# Fitting an antibody Fv to the sheet and loops of a TfoX domain

The surface this antibody covered was a set of β-strands with a phenylalanine-bearing turn, bordered by another loop and part of a helix. It offered aromatic and sulfur-containing side chains among charged ones, and belonged to a TfoX N-terminal domain-containing protein from Eubacteriales. Every structure and every effect on binding described here was computed by a predictive model, not measured.

Target sequence: MGYPEDGVVQTWLDALQGLNVRVKKMFGCYCLYCDNQPVGWLHEGVLSLREVGLTYLPDHLKRPSPGDSIQEIPIPLDDCHCLWLPQAVQDTADRRKEQGKGPHERKSRG

Starting Fv: VH: QVQLQESGPGLVKPSQTLSLTCSFSGFSLTDNRNLVGWIRQPSGKGLEWLAHIDSRDDKFYNPSLKSRLTISKDTSKNQVSLKITSVTAADTAVYFCARFLRTMFALDSWGQGTLVTVSS VL: DIQMTQSTSSLSASVGDRVTITCRASQSIDAMLNWYQQKPGKAVKLLIYWGNVLQSGVPSRFSGSGSGTDYTLTISSLQQEDFATYFCQQVSSTSLTFGQGTKLEIK

This is the structural model for those sequences.
């Protein structure tokens, strides 16, 4: 059984095929995971990606200021086929994973 | 500035319906990123989530209490209400309303709480 | 339901101490964990969400860590205003559950 037809969740998942992604439904929307890290959520055709400081995203995306209560980057459905999108999702997951390590788990990197 | 304030009856007799109102400001339920809901805490005990409502009138209930709970909203007044039917002494608690912000998956702003005592 | 366990119900410490409060989930919650501070007579305050993200306005002496089932809140140098009860909460399922709380008391 697929997702409801009013959802564009499958369109986003198809655009991210090749990444280890899944969605989890919660409170009427879908949390997007990549490599088992929560990276954003999907609602009403928009992927709201967690702000983690990526430097290569296009300027038309509305990015939050530090200190805003909402730390997400809304990505419209029209961008779902953009070449930067899979890397943005993967890089967000990678940064979330590094942030989740405790001090004793972190290692020096060269 | 986000603020929430609970209003309730203070004292309710067993078997009656407990009605609570949350009045809030600094955000609106016209924005689907906001949900407003209720959490309770019996004296000396932990926190128990009860219910949330969003801008589309989608309602989410704690499954163990769902048959007794009704959440509703008045978007133009920035109010959310909760009713709990057939109350017993086990429903005596401080009741909090709070905002659940979807992009955090967290209760980022809470009211001060209001005590409701169920006693004959 | 996902059960959240805070194994220590009460902890005594002095101003300046490093304090660690732990929380264990009955199954993996994939970093979907929040920490809250509760003081008598005050609104509950969100400290940390998504396991390790500090809420705006929360002092940097607070930090969160952990993964899978095991999560930790750390206060690096305890201040007088930090004596409170701390709750963890999972948001990995649609039935939100809290730990039972850890009360941090002045020694």
């Amino acid at each position: 059984m697929g997702y409801p037809e009013d959802g564009v969740v499958q369109t986003w998942l198809d655009a991210l095929q090749g990444l280890n992604v899944r969605v989890k439904k919660m409170f009427g929307c879908y949390c997007l995971y990549c490599d088992n890290q929560p990276v954003g959520w999907l609602h009403e055709g928009v992927l709201s990606l967690r702000e983690v400081g990526l430097t290569y995203l296009p300027d038309h995306l509305k990015r939050p200021s530090p200190g805003d209560s909402i730390q997400e980057i809304p990505i419209p459905l029209d961008d779902c086929h953009c070449l930067w999108l899979p890397q943005a999702v993967q890089d967000t997951a990678d940064r979330r994973k590094e942030q989740g390590k405790g001090p004793h788990e972190r290692k020096s990197r060269g | 500035q986000v603020q929430l304030q609970e209003s309730g009856p203070g004292l309710v007799k067993p078997s009656q319906t407990l009605s609570l109102t949350c009045s809030f400001s600094g955000f609106s339920l016209t924005d689907n990123r906001n949900l407003v809901g209720w959490i309770r805490q019996p004296s000396g005990k932990g926190l128990e989530w009860l219910a949330h409502i969003d801008s589309r009138d989608d309602k989410f209930y704690n499954p163990s209490l769902k048959s007794r709970l009704t959440i509703s909203k008045d978007t133009s007044k920035n109010q959310v209400s909760l009713k709990i039917t057939s109350v017993t002494a086990a429903d005596t608690a401080v009741y909090f309303c709070a905002r659940f912000l979807r992009t955090m998956f967290a209760l980022d702003s809470w009211g001060q709480g209001t005590l409701v005592t169920v006693s004959s | 339901d996902i059960q959240m366990t805070q194994s220590t119900s009460s902890l005594s410490a002095s101003v300046g101490d490093r304090v660690t409060i732990t929380c264990r989930a009955s199954q993996s919650i994939d970093a979907m964990l929040n920490w809250y501070q509760q003081k008598p007579g005050k609104a509950v305050k969100l400290l940390i969400y998504w396991g390790n993200v500090l809420q705006s306005g929360v002092p940097s002496r607070f930090s969160g860590s952990g993964s899978g089932t095991d999560y930790t809140l750390t206060i690096s140098s305890l201040q007088q205003e930090d004596f409170a009860t701390y709750f963890c909460q999972q948001v990995s399922s649609t039935s939100l559950t809290f730990g039972q709380g850890t009360k941090l008391e002045i020694k």

Numbering runs sequentially along each chain and follows no antibody scheme. Binder residues are marked heavy or light, and unmarked residues are the target's.

At the start, heavy W49, heavy F60, heavy F100 and light L96 surrounded F27 in the turn. CDR-H3 lay across C29, C31 and W41, while the light chain covered Y33, P38, R50 and R96. Each candidate was compared with the parent sequence, the best design up to that point.

## Light W50Y + light L96D

Light W50Y in CDR-L2 and light L96D in CDR-L3 left computed binding about level. The tyrosine kept R50 and a backbone hydrogen bond to R96 but no longer reached P38 or V39. The aspartate stayed against F27. New light-chain contacts with M26 and C31 may have offset the losses, which included hydrogen bonding from light S92 to K24. Neither change was kept.

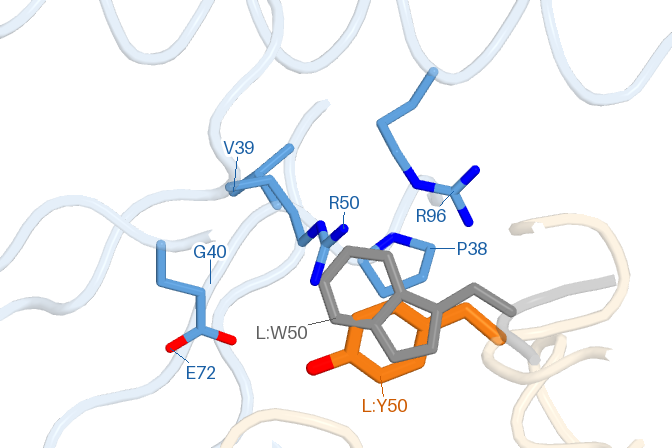
Light W50Y near P38, V39, R50 and R96, with the old side chain gray, the new one orange and target residues blue. In every panel, a dashed line is a polar contact in that particular model; the description keeps to bonds found in a majority of the models.

## Heavy F60W + light L96M

Heavy F60W in CDR-H2, paired with light L96M, gave a large predicted gain. Both new side chains rested against F27, as the old ones had, and light V91 now met M26 and F27. Flexible methionine may have let the pocket close better around the ring, although its share could not be separated from the tryptophan's. This became the parent sequence.

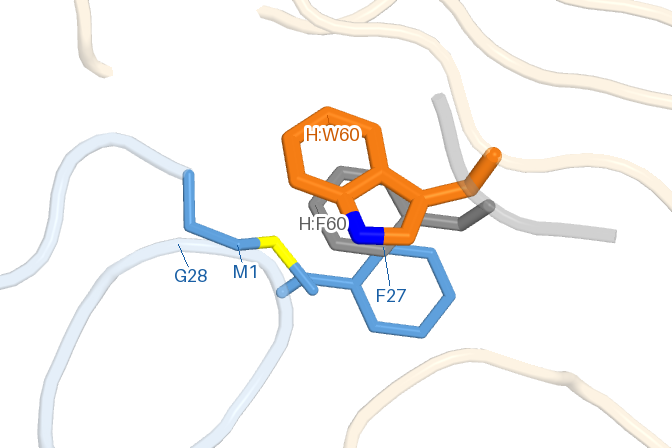
Heavy F60W with target M1, F27 and G28.

## Heavy R33M + heavy F105K

Computed binding hardly moved with heavy R33M in CDR-H1 and heavy F105K in CDR-H3. The methionine held I70 but lost W41. The lysine gave up C29 and C31, yet lay along M26 and W41 and hydrogen-bonded to the M26 backbone. Its long aliphatic stem plausibly stood in for part of the ring. The parent sequence stayed.

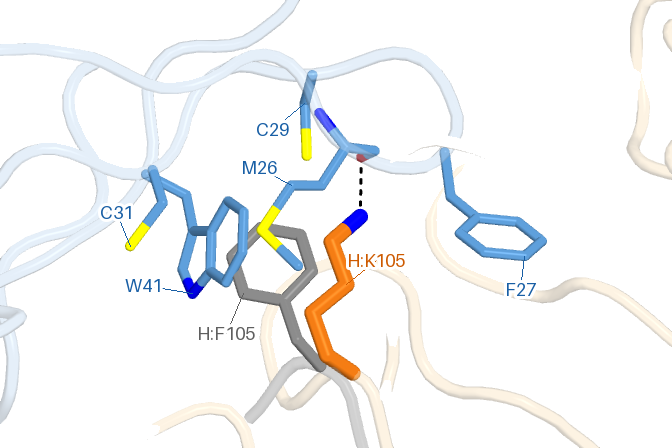
Heavy F105K among M26, C29, C31 and W41.

## Heavy R102V + light T94F

A large predicted loss followed heavy R102V in CDR-H3 and light T94F in CDR-L3. Valine preserved the arginine's contacts with C29 and W41 but could not replace its hydrogen bond to the F27 backbone. The phenylalanine only grazed Y3 and F27. Losing a polar anchor on the turn seemed the likelier cause, though neither change was tried alone.

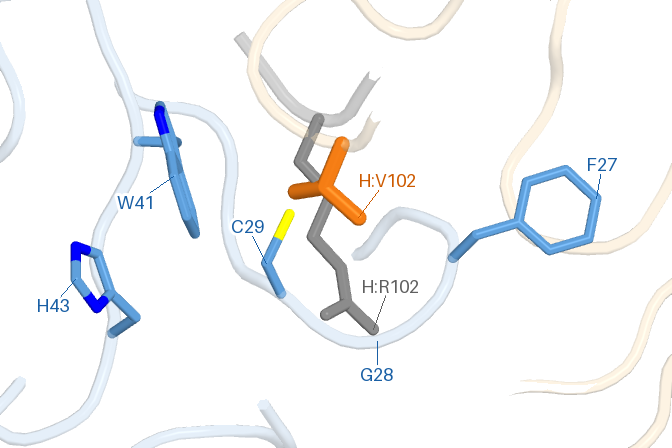
Heavy R102V beside F27, C29 and W41.

## Heavy W60V + light D30W

Combining heavy W60V with light D30W in CDR-L1 sent computed binding sharply down. Valine was too short to stay on F27. The new tryptophan lay against R22, Y33 and N36, but the aspartate's salt bridges to R22 and K24 were gone. Added surface apparently could not repay an opened pocket and lost charge pairing.

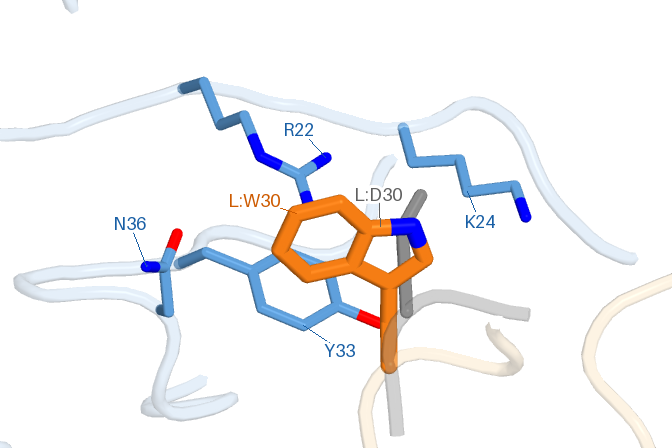
Light D30W with R22, K24, Y33 and N36.

## Heavy R56E + light S93A

Heavy R56E in CDR-H2 and light S93A in CDR-L3 made no appreciable difference to predicted binding and were dropped. The arginine had only brushed G28, and the glutamate sat near the like-charged E44 without evident net cost. Light A93 retained the hydrogen bond to F27, as one would expect of a bond between main chains.

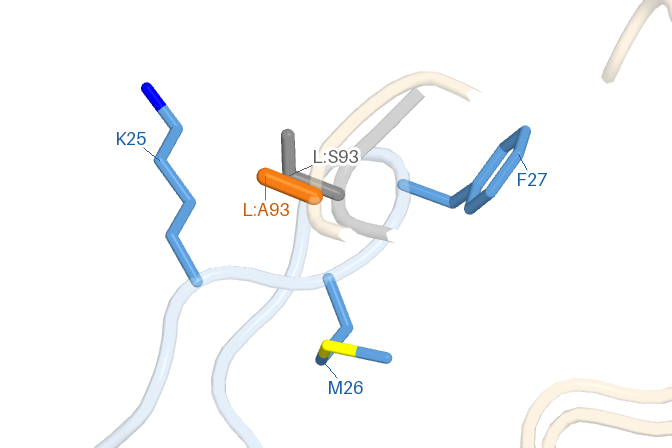
Light S93A alongside K25, M26 and F27.

## Heavy N32S + heavy L101N

With heavy N32S in CDR-H1 and heavy L101N in CDR-H3, the prediction was essentially unchanged. Serine kept a hydrogen bond to H43 but not to E44, and the new asparagine let go of I70. Those contacts therefore looked dispensable here. The parent sequence was retained.

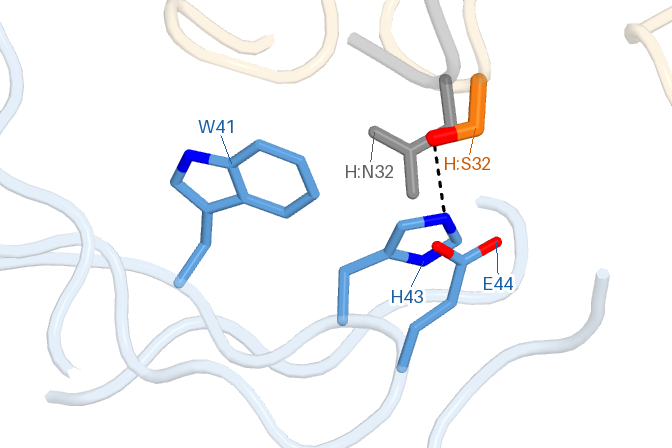
Heavy N32S near W41, H43 and E44.

## Heavy W60F + heavy F100L

Computed binding went up when heavy W60F restored the original phenylalanine and heavy F100L placed leucine in CDR-H3. Both positions still touched F27, while heavy T103 slipped off W41 and heavy F105 off C29. The contacts did not explain the gain, though two smaller side chains may have eased crowding around F27. The new parent sequence differed from the start by light L96M and heavy F100L.

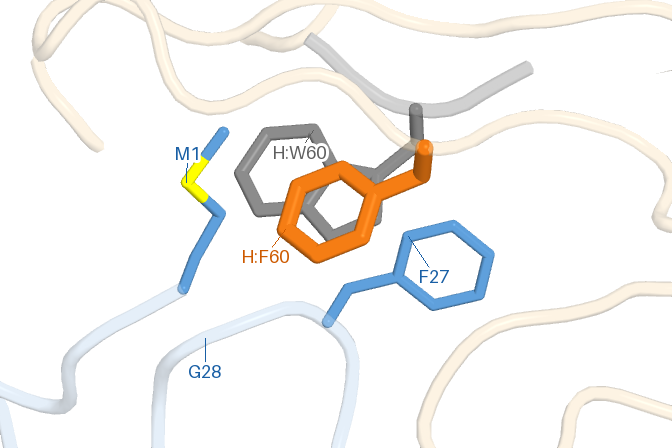
Heavy W60F with target M1, F27 and G28.

## Heavy D58M + light N52Q

Heavy D58M in CDR-H2 and light N52Q in CDR-L2 produced a large predicted loss. Methionine reached Y3 and G28, where aspartate had made no lasting contact. Glutamine exchanged a contact with G100 for a hydrogen bond to the R96 backbone. Nothing in these contacts accounted for so steep a fall.

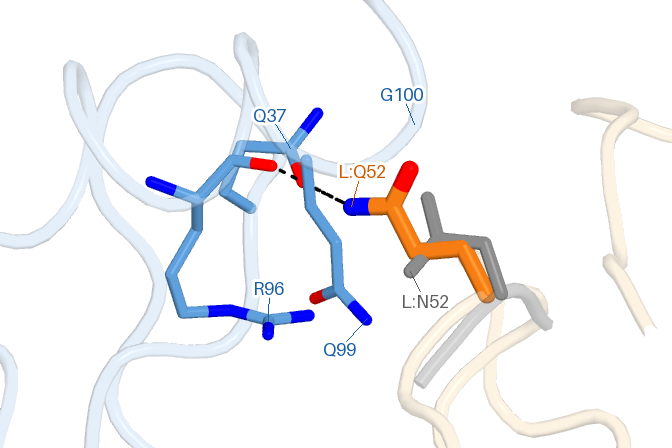
Light N52Q beside R96, Q99 and G100.

## Heavy L100W + light W50H

The candidate carrying heavy L100W and light W50H fell far below the parent sequence in computed binding. The new tryptophan touched M26 as well as F27, while histidine left P38 and R50 for W41. The Fv shifted, and heavy R33 lost W41, I70 and its salt bridge to E72. Extra bulk beside F27, a smaller ring in CDR-L2, or both could have unseated it.

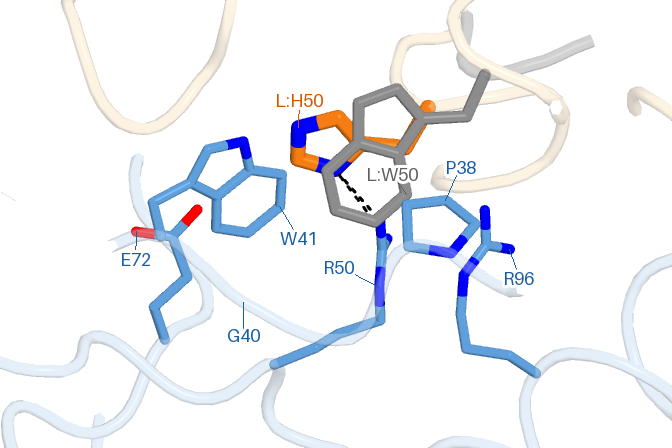
Light W50H among P38, W41, R50 and R96.

## Heavy F105M + light S92F

Computed binding went down with heavy F105M and the CDR-L3 change light S92F. Methionine contacted M26, F27 and W41 but missed C31, and the new phenylalanine leaned on K24 and M26. Heavy R33 and heavy R102 both came away from W41, and the E72 salt bridge broke. That rearrangement may have outweighed the local additions.

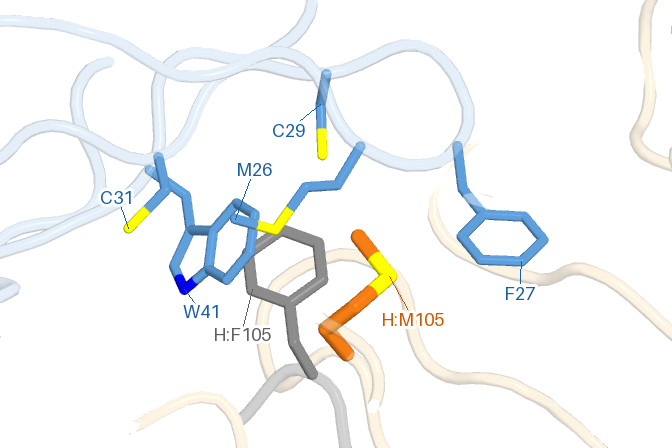
Heavy F105M with M26, F27, C31 and W41.

## Heavy L100N + light S92D

Two polar replacements, heavy L100N and light S92D, gave a predicted loss. Asparagine did not maintain the leucine's contact with F27, whereas aspartate skimmed M26 and F27 much as serine had. The simplest reading was that the pocket had lost a nonpolar wall, although the added charge could also have contributed.

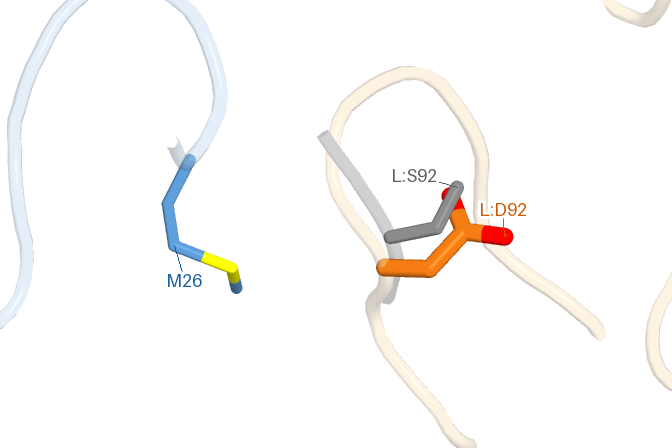
Light S92D next to M26.

## Heavy F105S + light M96Y

Heavy F105S with light M96Y lowered computed binding steeply. Serine touched F27 but left M26 and C31, and tyrosine took the methionine's place against F27. The binder moved, separating heavy W49 from F27 and both heavy R33 and heavy R102 from W41. Removing a ring at one site and adding one at another probably distorted the fit around the turn.

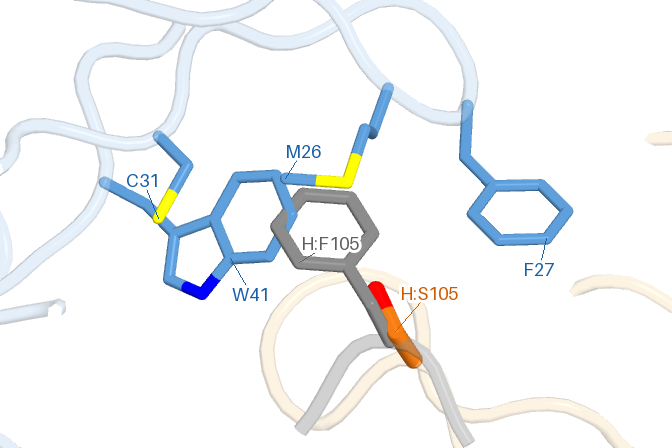
Heavy F105S near M26, F27, C31 and W41.

## Heavy L35F + light S92M

The predicted loss was large for heavy L35F in CDR-H1 plus light S92M. Both had been marginal contacts, and now phenylalanine pressed on F27 and methionine on K24. However, heavy R102 lost its hydrogen bond to the F27 backbone, and light V91 lost M26. The larger side chains seemed to displace more useful interactions.

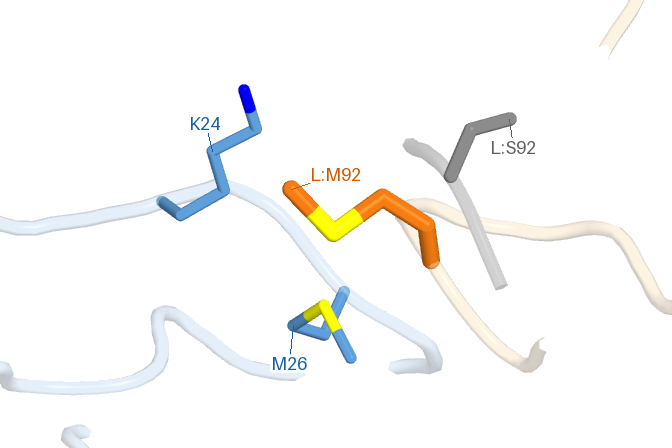
Light S92M with K24 and M26.

## Heavy L100M + heavy M104L

Swapping two CDR-H3 residues, heavy L100M and heavy M104L, reduced computed binding. The first position still met F27, and the second remained at the fringe of S69. Light M32 lost C31, but contacts appeared elsewhere, so the cause was unclear. Branched leucine may simply have matched the F27 pocket better.

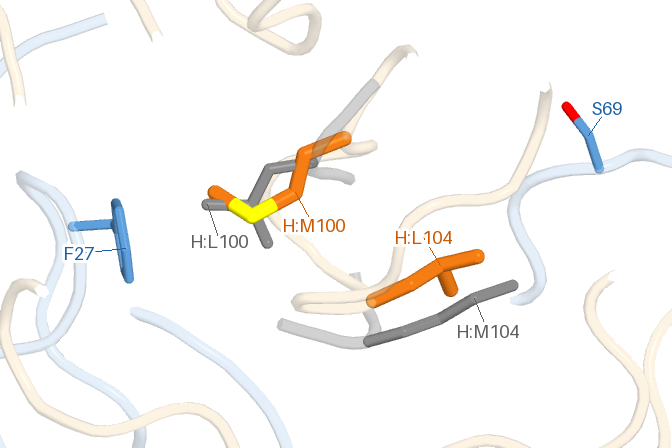
Heavy L100M and heavy M104L with F27 and S69.

## Heavy F60R + light V91F

Computed binding dropped a long way with heavy F60R and the CDR-L3 change light V91F. Arginine still lay against F27, and phenylalanine kept the valine's partners, M26 and F27, while heavy R33 lost W41. With local partners unchanged, the likely trouble was charge or excess volume in a nonpolar pocket.

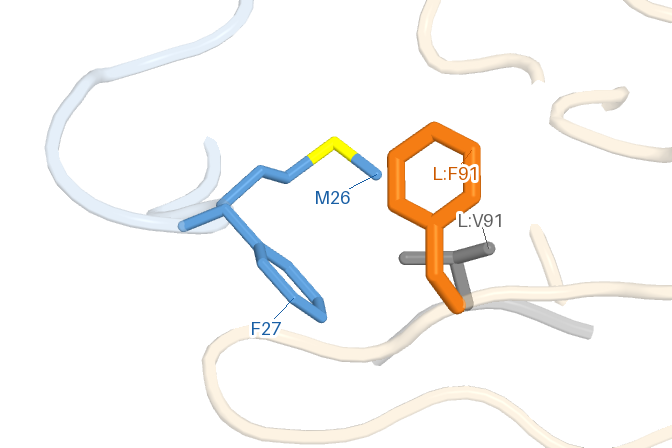
Light V91F beside M26 and F27.

## Heavy F60Q + heavy F105Y

Heavy F60Q and heavy F105Y together brought a large predicted loss. Glutamine stayed on F27, and tyrosine hydrogen-bonded to that residue's backbone while losing C31. The Fv repositioned, taking heavy W49 and heavy L100 off F27. The new hydrogen bond apparently did not compensate for a looser, more polar enclosure.

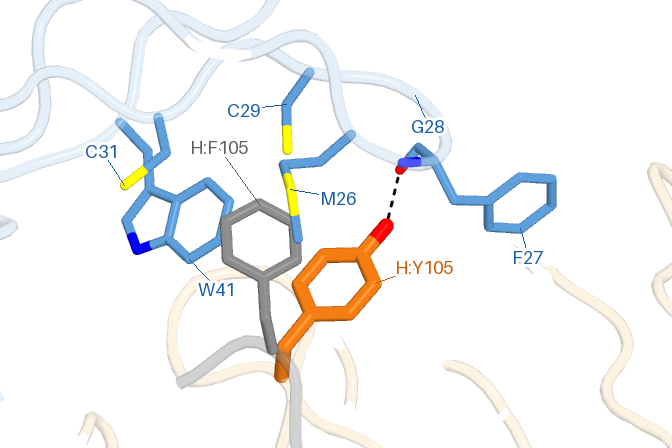
Heavy F105Y among M26, F27, C31 and W41.

## Heavy N32V + heavy T103A

Heavy N32V in CDR-H1 and heavy T103A in CDR-H3 yielded a predicted gain, and both were kept. Valine rested against H43 in place of the asparagine's hydrogen bond to E44. Alanine gave up the threonine's hydrogen bond to E72 and made only glancing contacts. Such bonds compete with water and may have been worth little, but neither change could be credited alone.

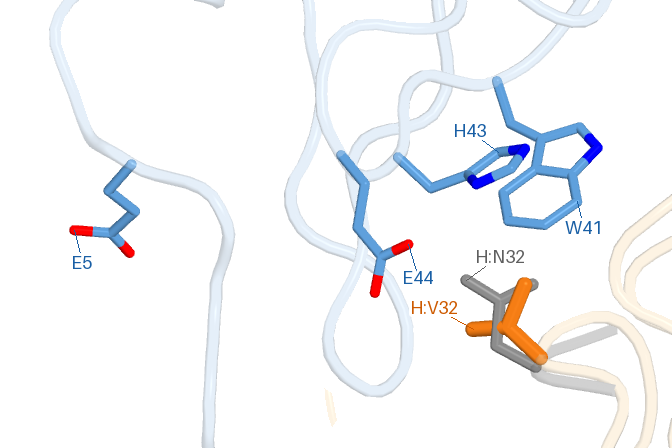
Heavy N32V near W41, H43 and E44.

## The resulting Fv

The best design carried heavy N32V + heavy F100L + heavy T103A + light L96M. Its computed binding was far above that of the start, and its interface was modelled with confidence.

Final Fv: VH: QVQLQESGPGLVKPSQTLSLTCSFSGFSLTDVRNLVGWIRQPSGKGLEWLAHIDSRDDKFYNPSLKSRLTISKDTSKNQVSLKITSVTAADTAVYFCARLLRAMFALDSWGQGTLVTVSS VL: DIQMTQSTSSLSASVGDRVTITCRASQSIDAMLNWYQQKPGKAVKLLIYWGNVLQSGVPSRFSGSGSGTDYTLTISSLQQEDFATYFCQQVSSTSMTFGQGTKLEIK

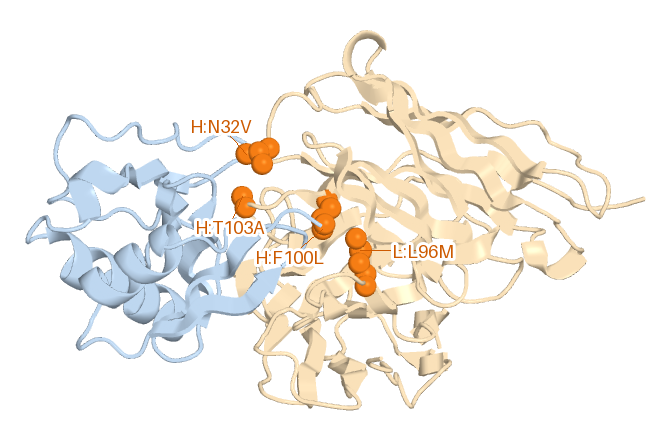
The whole final complex, with the target pale blue, the binder pale orange and side chains that differ from the start as orange spheres.

## What this target wants from a binder

The predictions favored a close, nonpolar pocket around F27, built from heavy L35, heavy W49, heavy F60, heavy L100, light V91 and light M96. The preferred combination had an aromatic ring at heavy 60, leucine at heavy 100 and methionine at light 96. Because changes came in pairs, these single-position preferences remained inferences.

Around that pocket, the favored designs kept heavy R102 bonded to the F27 backbone and acidic light D30 facing R22 and K24. They placed a large aromatic at light 50 against R50, and phenylalanine at heavy 105 over M26 and C31, although lysine was tolerated there in one pairing. Small nonpolar residues suited heavy 32 and heavy 103 together.

The predictions argued against short or polar replacements at heavy 60, asparagine or tryptophan at heavy 100, and new rings at heavy 35, light 91 or light 96. Extra contacts often accompanied predicted losses, so preserving the fit around F27 appeared to matter more than touching more of the target.